Interviewer: The target is a DUF4440 domain-containing protein from Candidatus Pelagibacterales: MSILEKLNKAIMEKDGAAAGELVHDDYKMFSHLKGEYVHMGKAGMVEAVSKGMMSPAKYRILFENDEIGFDHAYVTYQDGNTEALMCCWKFKDGKIIEVETGATKIPK

The starting antibody Fv is: VH: EVQLQQSGAELVKPGASVKLSCTSSGFTINSPLSQWVKQRPEEGLEWIGRIVRERGITKYDPKFQGKATITVDTSSNTAYLQLNSLTSEDTALYYCTRWISNKDTNRLYWGQGTLVTVSA VL: DIQMTQSPASLSASVGETVTITCRASGNVGNDLSWFQQKQGKSPQLLVYSTSFLADGVPSRFSGSGSGTQYSLKINSLQPEDFGTYYCQHDYLGLRTFGGGTKLEIK

Predicted complex (target, then binder):
């Protein structure tokens, strides 16, 4: 399984420890909405996975190699809101070091 | 140990400009955000703006648009705040901050503050 | 412009009491609200980010909560070192605004 396939599996299973093993210690997330990196790093991502804060559906990988990956999912959050989420992932030393996210809000 | 060292106090005349500096030491590479905060004597905190260091992307509170310019020199690990067209309203303590997030740390660090006094 | 109204402006309490400070936004601002503590003559320090997450080294007696336009900072079992001024700060799409502050005095 690719690193992104393993990550999606960890998210679907709410396995924060498994997600953490895929993620570089210097992990950061750039939000296009805010125009900045969010405050939560690896520890925050691990906690969000463990708490089941995201429920992906119709997951697909658009492109992936050893340096970069692109994927898409419809992600439903704990508040019930759904976004069509496209992510650009960057890899370093076989681990996820950065993600950029673009999202389209899906009306309920 | 992470430290933010700010430049020394400034006494300046109305209408002048000043450029404050904030140099980081003891520092990890994963610190993308530099911010500046104003505090007038015996008053509350006012957010001025921030720069995303790796991308050079800035954002300012509307009150400081045109007044303040935030820049960085990544080679010297230094952030700058330039204030233009100084008035008595600009007399304040100015703090820099940096968010640091890595495997060991998720904290917002503050400099000691730089006092700017605008006096005829 | 989102305006932040923080209350109370000042508060006196005894050691061991529980206190709550509130911050209200003029419109829906989402969950990206932080709380800061500033002791006299010192730089501010982050206590809570993203509504409810404690910053590193912050004692568990501090907690944040809220949603929409209403947010709170709760301090259980108040300690002498907790006196000072508390500020909320909202982050709306990368634009940040501080509340007016709450001065907490220990009796």
């Amino acid at each position: 399984m690719s690193i992104l396939e393993k990550l999606n599996k960890a998210i679907m299973e709410k396995d924060g420890a498994a997600a953490g093993e895929l993620v570089h210690d210097d992990y950061k997330m750039f939000s296009h909405l805010k125009g900045e990196y969010v405050h939560m790093g690896k520890a925050g991502m691990v906690e969000a996975v463990s708490k089941g804060m995201m429920s992906p559906a119709k997951y697909r990988i658009l492109f992936e190699n050893d340096e970069i990956g692109f994927d898409h999912a419809y992600v439903t959050y704990q508040d019930g809101n759904t976004e069509a989420l496209m992510c650009c992932w960057k890899f370093k030393d076989g681990k996820i070091i950065e993600v950029e996210t673009g999202a389209t809000k899906i009306p309920k | 140990e992470v430290q933010l060292q700010q430049s020394g106090a400034e006494l300046v005349k109305p209408g002048a400009s000043v450029k404050l500096s904030c140099t980081s030491s003891g520092f990890t590479i994963n610190s993308p955000l530099s911010q500046w905060v104003k505090q007038r004597p015996e008053e509350g905190l006012e957010w001025i703006g921030r720069i995303v260091r790796e991308r050079g992307i800035t954002k300012y509170d509307p009150k400081f648009q045109g007044k303040a310019t935030i820049t960085v020199d990544t080679s010297s690990n230094t952030a700058y705040l330039q204030l233009n067209s100084l008035t008595s309203e600009d007399t304040a303590l100015y703090y820099c901050t940096r968010w640091i997030s890595n495997k060991d740390t998720n904290r917002l660090y503050w400099g000691q503050g730089t006092l700017v006094t605008v006096s005829a | 412009d989102i305006q932040m109204t923080q209350s109370p402006a000042s508060l006196s309490a005894s050691v061991g009491e529980t206190v709550t400070i509130t911050c209200r936004a003029s419109g829906n601002v989402g969950n990206d609200l932080s709380w800061f503590q500033q002791k006299q003559g010192k730089s501010p320090q982050l206590l809570v980010y993203s509504t409810s997450f404690l910053a590193d080294g912050v004692p568990s007696r501090f907690s944040g909560s809220g949603s929409g336009t209403q947010y709170s900072l709760k301090i259980n079992s108040l300690q002498p070192e907790d006196f000072g001024t508390y500020y909320c700060q909202h982050d709306y799409l990368g634009l940040r605004t501080f509340g007016g502050g709450t001065k907490l005095e220990i009796k």

Where do they meet?

Designer: Around the target's Leu33 to His39 stretch, where Lys34 and Glu36 pair with antibody charges. Three-letter names denote target residues, and numbering is sequential along each chain. All structures and binding changes here are computed, not measured.

Interviewer: The first round mutates heavy-chain arginine 55 to glycine and serine 101 to aspartate, plus light-chain glycine 94 to valine. What happens to the complex?

Designer: The arginine contacts Phe30, Tyr37, Glu98 and Glu100; the serine grazes His39, and the glycine Lys34 and Glu36. The complex is predicted to weaken greatly, with no reliable pose. Losing the arginine's contacts may contribute. The start remains our template, the best design so far.

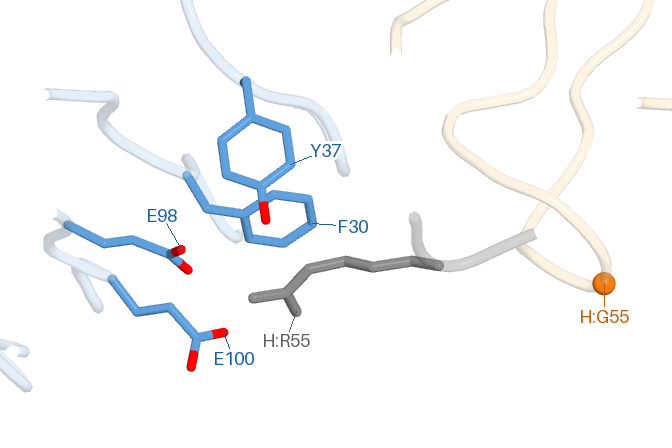
Heavy-chain arginine 55 to glycine, overlaid on the template pose near Phe30, Tyr37, Glu98 and Glu100 (old side chain gray, new orange, target blue). The close-ups each come from a single predicted structure, whose polar contacts are dashed; the discussion ignores those that don't recur across predictions.

Interviewer: Do heavy-chain asparagine 102 to alanine, light-chain aspartate 32 to methionine and light-chain arginine 96 to lysine help or hurt?

Designer: The asparagine brushes Asp26, while the aspartate salt-bridges Lys34 and the arginine Glu36. They hurt predicted binding badly, leaving the placement uncertain. Methionine cannot form a salt bridge, and lysine may not reproduce arginine's geometry.

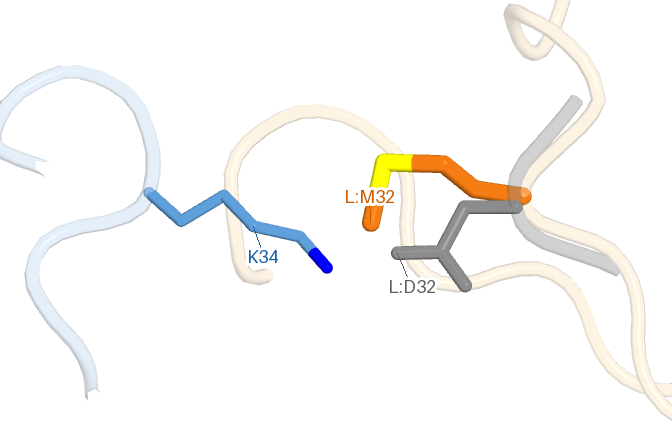
Light-chain aspartate 32 to methionine, overlaid near Lys34.

Interviewer: Take heavy-chain asparagine 30 to glycine, arginine 50 to tyrosine and glutamate 54 to valine, with light-chain leucine 93 to tryptophan. Binding stays about equal: true or false?

Designer: The asparagine skims Asp26 to Lys28, the arginine pairs with Glu36, the glutamate with Lys28, and the leucine meets Leu33. False; modelled binding is far worse. No dependable structure emerges, perhaps because those salt bridges disappear.

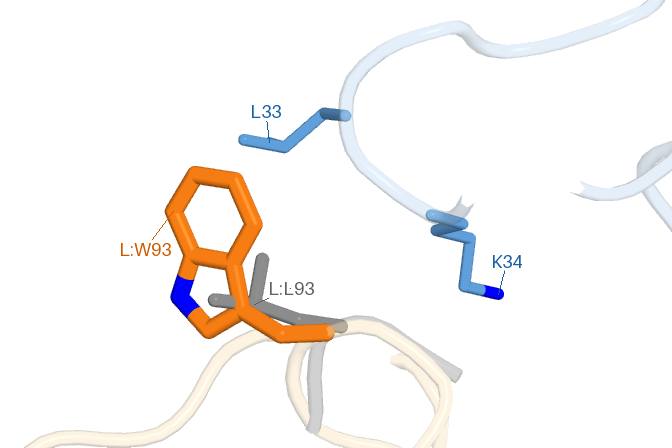
Light-chain leucine 93 to tryptophan, overlaid near Leu33 and Lys34.

Interviewer: What do heavy-chain asparagine 30 to arginine and isoleucine 57 to serine, with light-chain arginine 96 to leucine, do to the complex?

Designer: The originals respectively graze Asp26 to Lys28, brush Phe30 and Gly35, and salt-bridge Glu36. The computed complex is much weaker, its arrangement unresolved. Leucine may leave Glu36 poorly compensated.

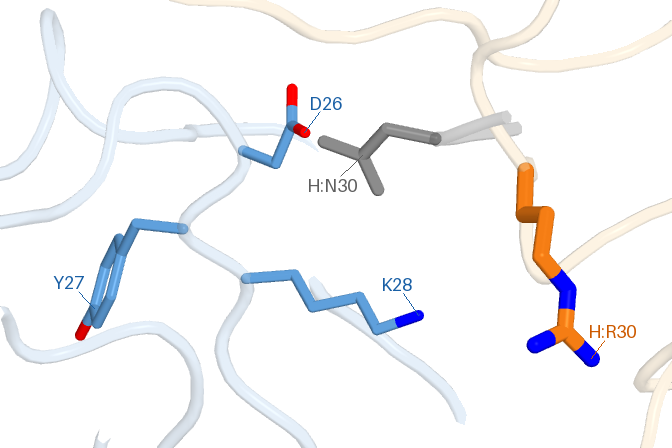
Heavy-chain asparagine 30 to arginine, overlaid near Asp26, Tyr27 and Lys28.

Interviewer: Is heavy-chain leucine 33 to methionine, with light-chain phenylalanine 53 to tyrosine, aspartate 91 to tyrosine and arginine 96 to asparagine, an improvement or a liability?

Designer: The leucine and arginine engage Glu36, the aspartate pairs with Lys34, and the phenylalanine has no steady partner. A large predicted liability, without a trustworthy pose. Lost charge pairing is again a plausible cause.

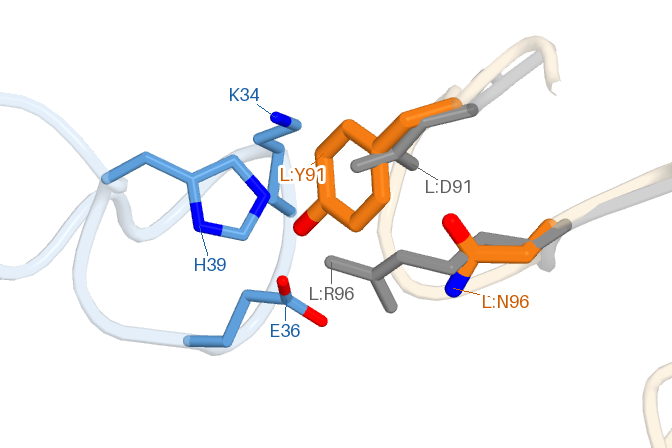
Light-chain aspartate 91 to tyrosine and arginine 96 to asparagine, overlaid near Lys34, Glu36 and His39.

Interviewer: Claim: heavy-chain arginine 55 to lysine, with light-chain tyrosine 49 to valine and glycine 94 to leucine, matches the template. True?

Designer: The arginine reaches Phe30, Tyr37, Glu98 and Glu100, the tyrosine lacks steady contact, and the glycine skims Lys34 and Glu36. False; expected binding falls sharply, and the pose is uncertain. Keeping the charge may not suffice, or leucine may crowd its loop.

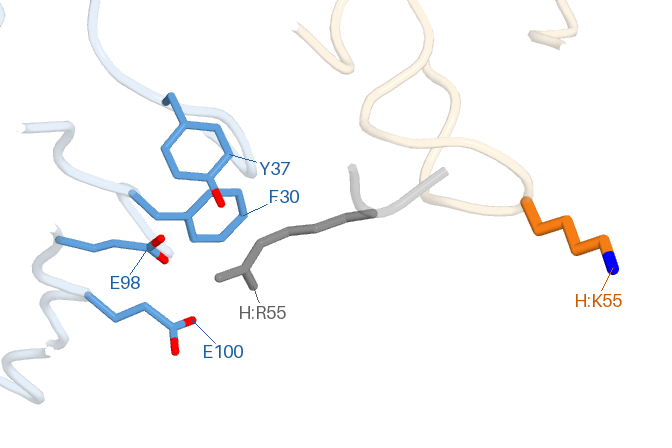
Heavy-chain arginine 55 to lysine, overlaid near Phe30, Tyr37, Glu98 and Glu100.

Interviewer: How do heavy-chain valine 52 to aspartate and light-chain leucine 93 to valine affect the complex?

Designer: The original valine rests against Glu36 and Tyr37, the leucine against Leu33. The mutations strengthen the predicted complex and enter the template. Aspartate hydrogen-bonds to Tyr37's backbone, plausibly satisfying an exposed strand amide, while the new valine keeps Leu33. Elsewhere, heavy-chain lysine 59 bonds to Lys34's backbone and light-chain phenylalanine 53 meets Met53. Neither mutation is tested alone.

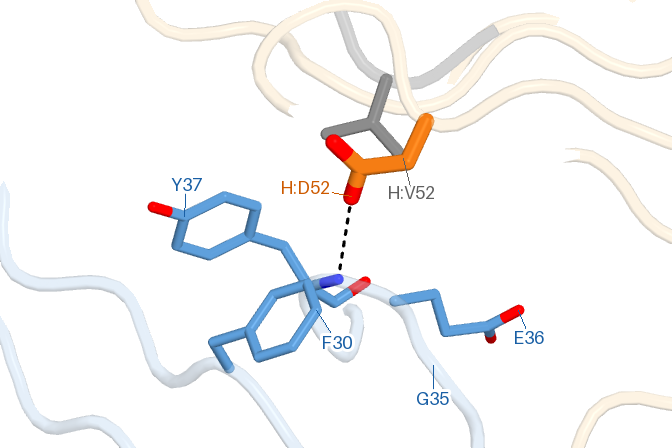
Heavy-chain valine 52 to aspartate beside Phe30, Gly35, Glu36 and Tyr37.

Interviewer: Do heavy-chain proline 32 to valine, leucine 33 to valine and aspartate 52 to tyrosine, plus light-chain serine 50 to glycine, help or hurt?

Designer: The proline and aspartate hold Tyr37, the leucine meets Glu36, and the serine grazes His39. They hurt modelled binding severely, with no settled pose. Bulky tyrosine probably forfeits the backbone bond.

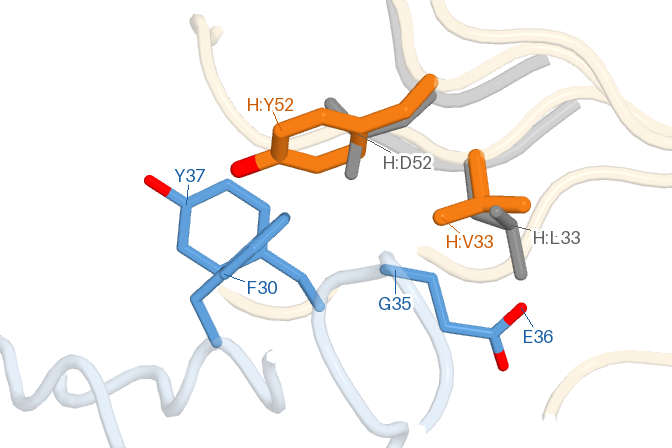
Heavy-chain aspartate 52 to tyrosine and leucine 33 to valine, overlaid near Glu36 and Tyr37.

Interviewer: Claim: heavy-chain isoleucine 29 to serine, with light-chain asparagine 31 to serine, tyrosine 49 to tryptophan and valine 93 to tyrosine, leaves binding unchanged. True?

Designer: The first two lack steady contacts; the tyrosine now lies against His39, the valine against Leu33. False; predicted binding improves, making this the template. Tyrosine 93 spans Leu33 and Lys105, tryptophan keeps His39, and the serines graze Lys28 and Asp79 respectively. Broader packing may outweigh the loss of heavy-chain lysine 59's bond.

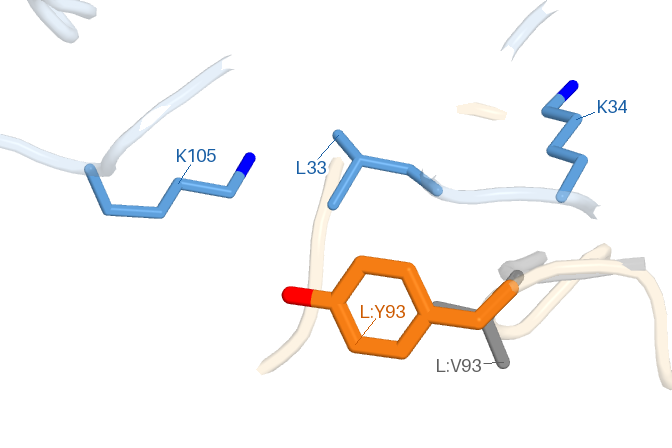
Light-chain valine 93 to tyrosine beside Leu33, Lys34 and Lys105.

Interviewer: What do heavy-chain asparagine 30 to threonine, isoleucine 100 to arginine and threonine 105 to isoleucine do to the complex?

Designer: Beforehand, position 30 leans on Lys28, 100 has no steady partner, and 105 brushes Ala43. The computed complex strengthens, so all three carry forward. Threonine 30 meets Asp26, while the others gain no contacts. Heavy-chain asparagine 106 now hydrogen-bonds to His39 and touches Gly44, suggesting an indirect benefit through loop shape, although heavy-chain arginine 55 loses Glu100.

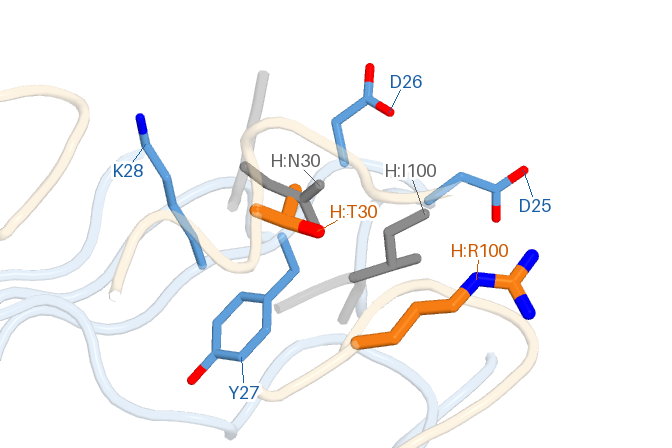
Heavy-chain asparagine 30 to threonine and isoleucine 100 to arginine, with Asp25 through Lys28.

Interviewer: Are heavy-chain arginine 50 to glutamate and light-chain leucine 54 to asparagine an improvement or a liability?

Designer: The arginine salt-bridges Glu36 and bonds to the Lys34 and Gly35 backbone; the leucine skims Lys51. A major predicted liability, with no reliable placement. Glutamate probably repels Glu36 and cannot donate those hydrogen bonds.

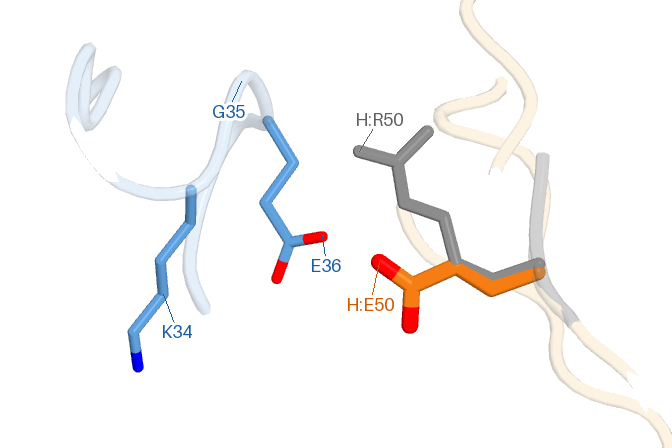
Heavy-chain arginine 50 to glutamate, overlaid near Lys34, Gly35 and Glu36.

Interviewer: Claim: heavy-chain leucine 33 to isoleucine and serine 101 to glutamate, with light-chain serine 52 to glycine, match the template. True?

Designer: The leucine touches Glu36, serine 101 now bonds to the His39 and Gly41 backbone, and serine 52 grazes Gln78. False; modelled binding is far worse. Isoleucine keeps Glu36 and glycine has no steady contact. Glutamate lies against His39 and Gly41 without hydrogen bonds, and heavy-chain arginine 50 and asparagine 106 also lose bonding. Packing apparently cannot replace that network.

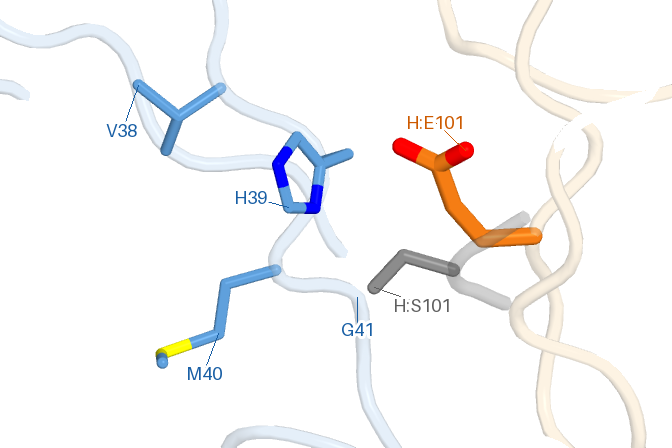
Heavy-chain serine 101 to glutamate beside Val38 through Gly41.

Interviewer: How do heavy-chain glutamate 54 to isoleucine and tryptophan 99 to glutamine, with light-chain tryptophan 49 to arginine and arginine 96 to isoleucine, affect the complex?

Designer: The glutamate pairs with Lys28 and the arginine with Glu36. Both tryptophans touch His39, and 49 also covers Met40, Glu47 and Met53. The predicted complex weakens drastically and lacks a clear pose, plausibly from losing aromatic packing and salt bridges together.

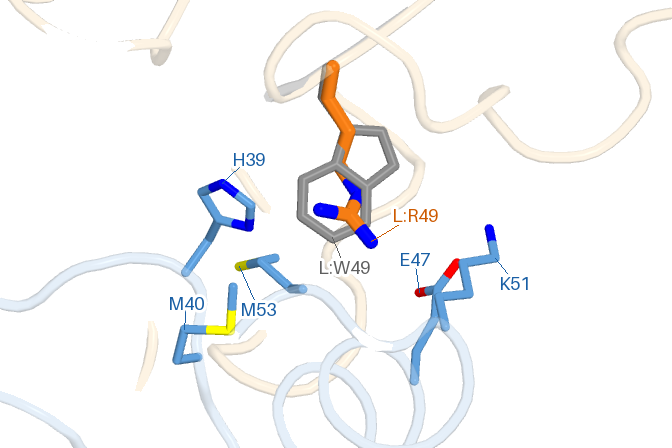
Light-chain tryptophan 49 to arginine, overlaid near His39, Met40, Glu47 and Met53.

Interviewer: Do heavy-chain proline 32 to methionine, tryptophan 99 to serine and lysine 103 to arginine help or hurt?

Designer: The proline meets Tyr37, the tryptophan His39, and the lysine Asp25 and Lys42. Expected binding suffers greatly, and the new contacts are uncertain. Small serine may leave a gap beside His39.

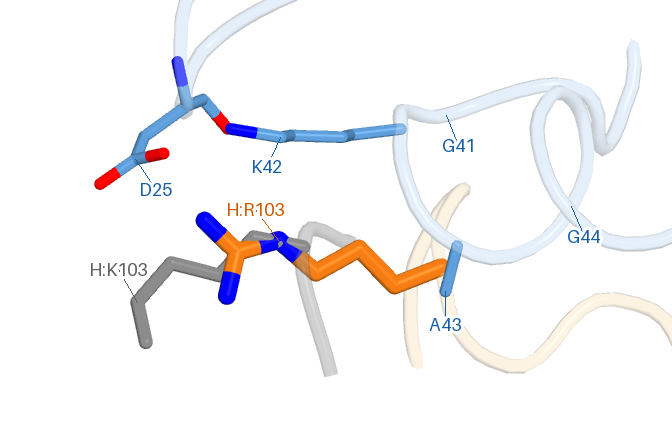
Heavy-chain lysine 103 to arginine, overlaid near Asp25 and Lys42.

Interviewer: Claim: heavy-chain aspartate 104 to asparagine with light-chain valine 29 to isoleucine binds like the template. True?

Designer: The aspartate brushes Ala43; the valine has no steady partner. True, about equally in the prediction, so the template stays. The replacements behave likewise. Elsewhere, new bonds to Asp25 and Asp79 may offset lost backbone bonds to Lys34, Gly35 and His39.

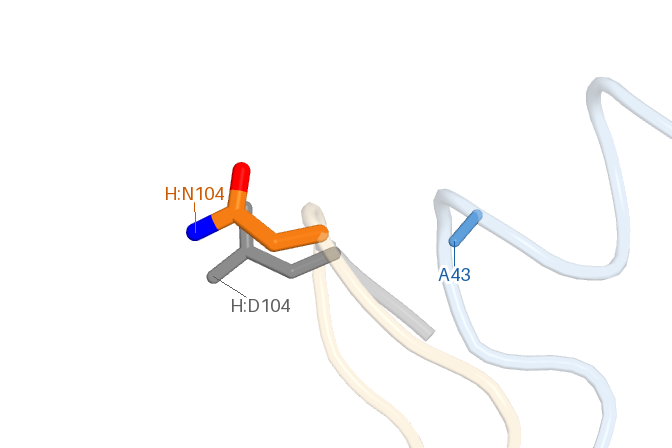
Heavy-chain aspartate 104 to asparagine beside Ala43.

Interviewer: What do heavy-chain threonine 30 to aspartate, serine 101 to arginine and lysine 103 to leucine do to the complex?

Designer: The threonine touches Asp26, the serine bonds to His39 and Gly41, and the lysine meets Asp25 and Lys42. The computed complex is far weaker, with no dependable pose. Aspartate may repel Asp26, and arginine may not fit serine's space.

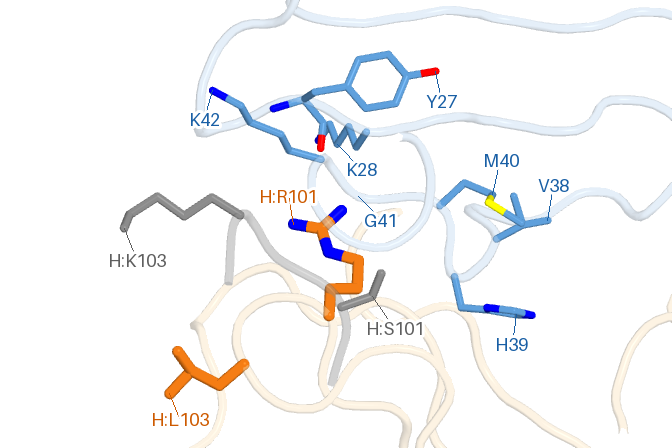
Heavy-chain serine 101 to arginine and lysine 103 to leucine, overlaid near His39, Gly41 and Lys42.

Interviewer: Which design comes out best?

Designer: The one combining rounds seven, nine and ten, predicted to bind far better than the start, with moderate confidence in its interface: VH: EVQLQQSGAELVKPGASVKLSCTSSGFTSTSPLSQWVKQRPEEGLEWIGRIDRERGITKYDPKFQGKATITVDTSSNTAYLQLNSLTSEDTALYYCTRWRSNKDINRLYWGQGTLVTVSA VL: DIQMTQSPASLSASVGETVTITCRASGNVGSDLSWFQQKQGKSPQLLVWSTSFLADGVPSRFSGSGSGTQYSLKINSLQPEDFGTYYCQHDYYGLRTFGGGTKLEIK

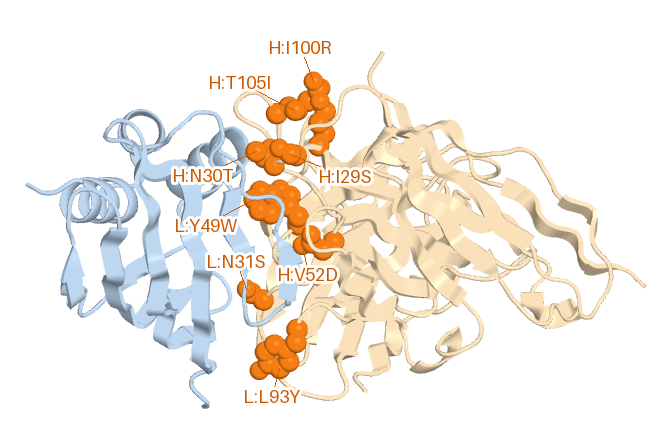
The final complex, target pale blue and binder pale orange, with mutated side chains as orange spheres.

Interviewer: What does this target want from a binder?

Designer: The predictions favor matched charges: light-chain aspartates 32 and 91 for Lys34, heavy-chain arginine 50 and light-chain arginine 96 for Glu36, and heavy-chain glutamate 54 for Lys28. They favor short polar side chains at heavy-chain 52, 101 and 106 that bond to the target's backbone. Broad side chains supply the packing: heavy-chain tryptophan 99 and light-chain tryptophan 49 at His39, light-chain tyrosine 93 at Leu33, and heavy-chain arginine 55 at Phe30 and Tyr37.

Because the mutations come in groups, each preference is an inference. Still, the predictions argue against removing or reversing the paired charges, replacing the tryptophans with polar residues, or adding bulk at heavy-chain 52 and 101.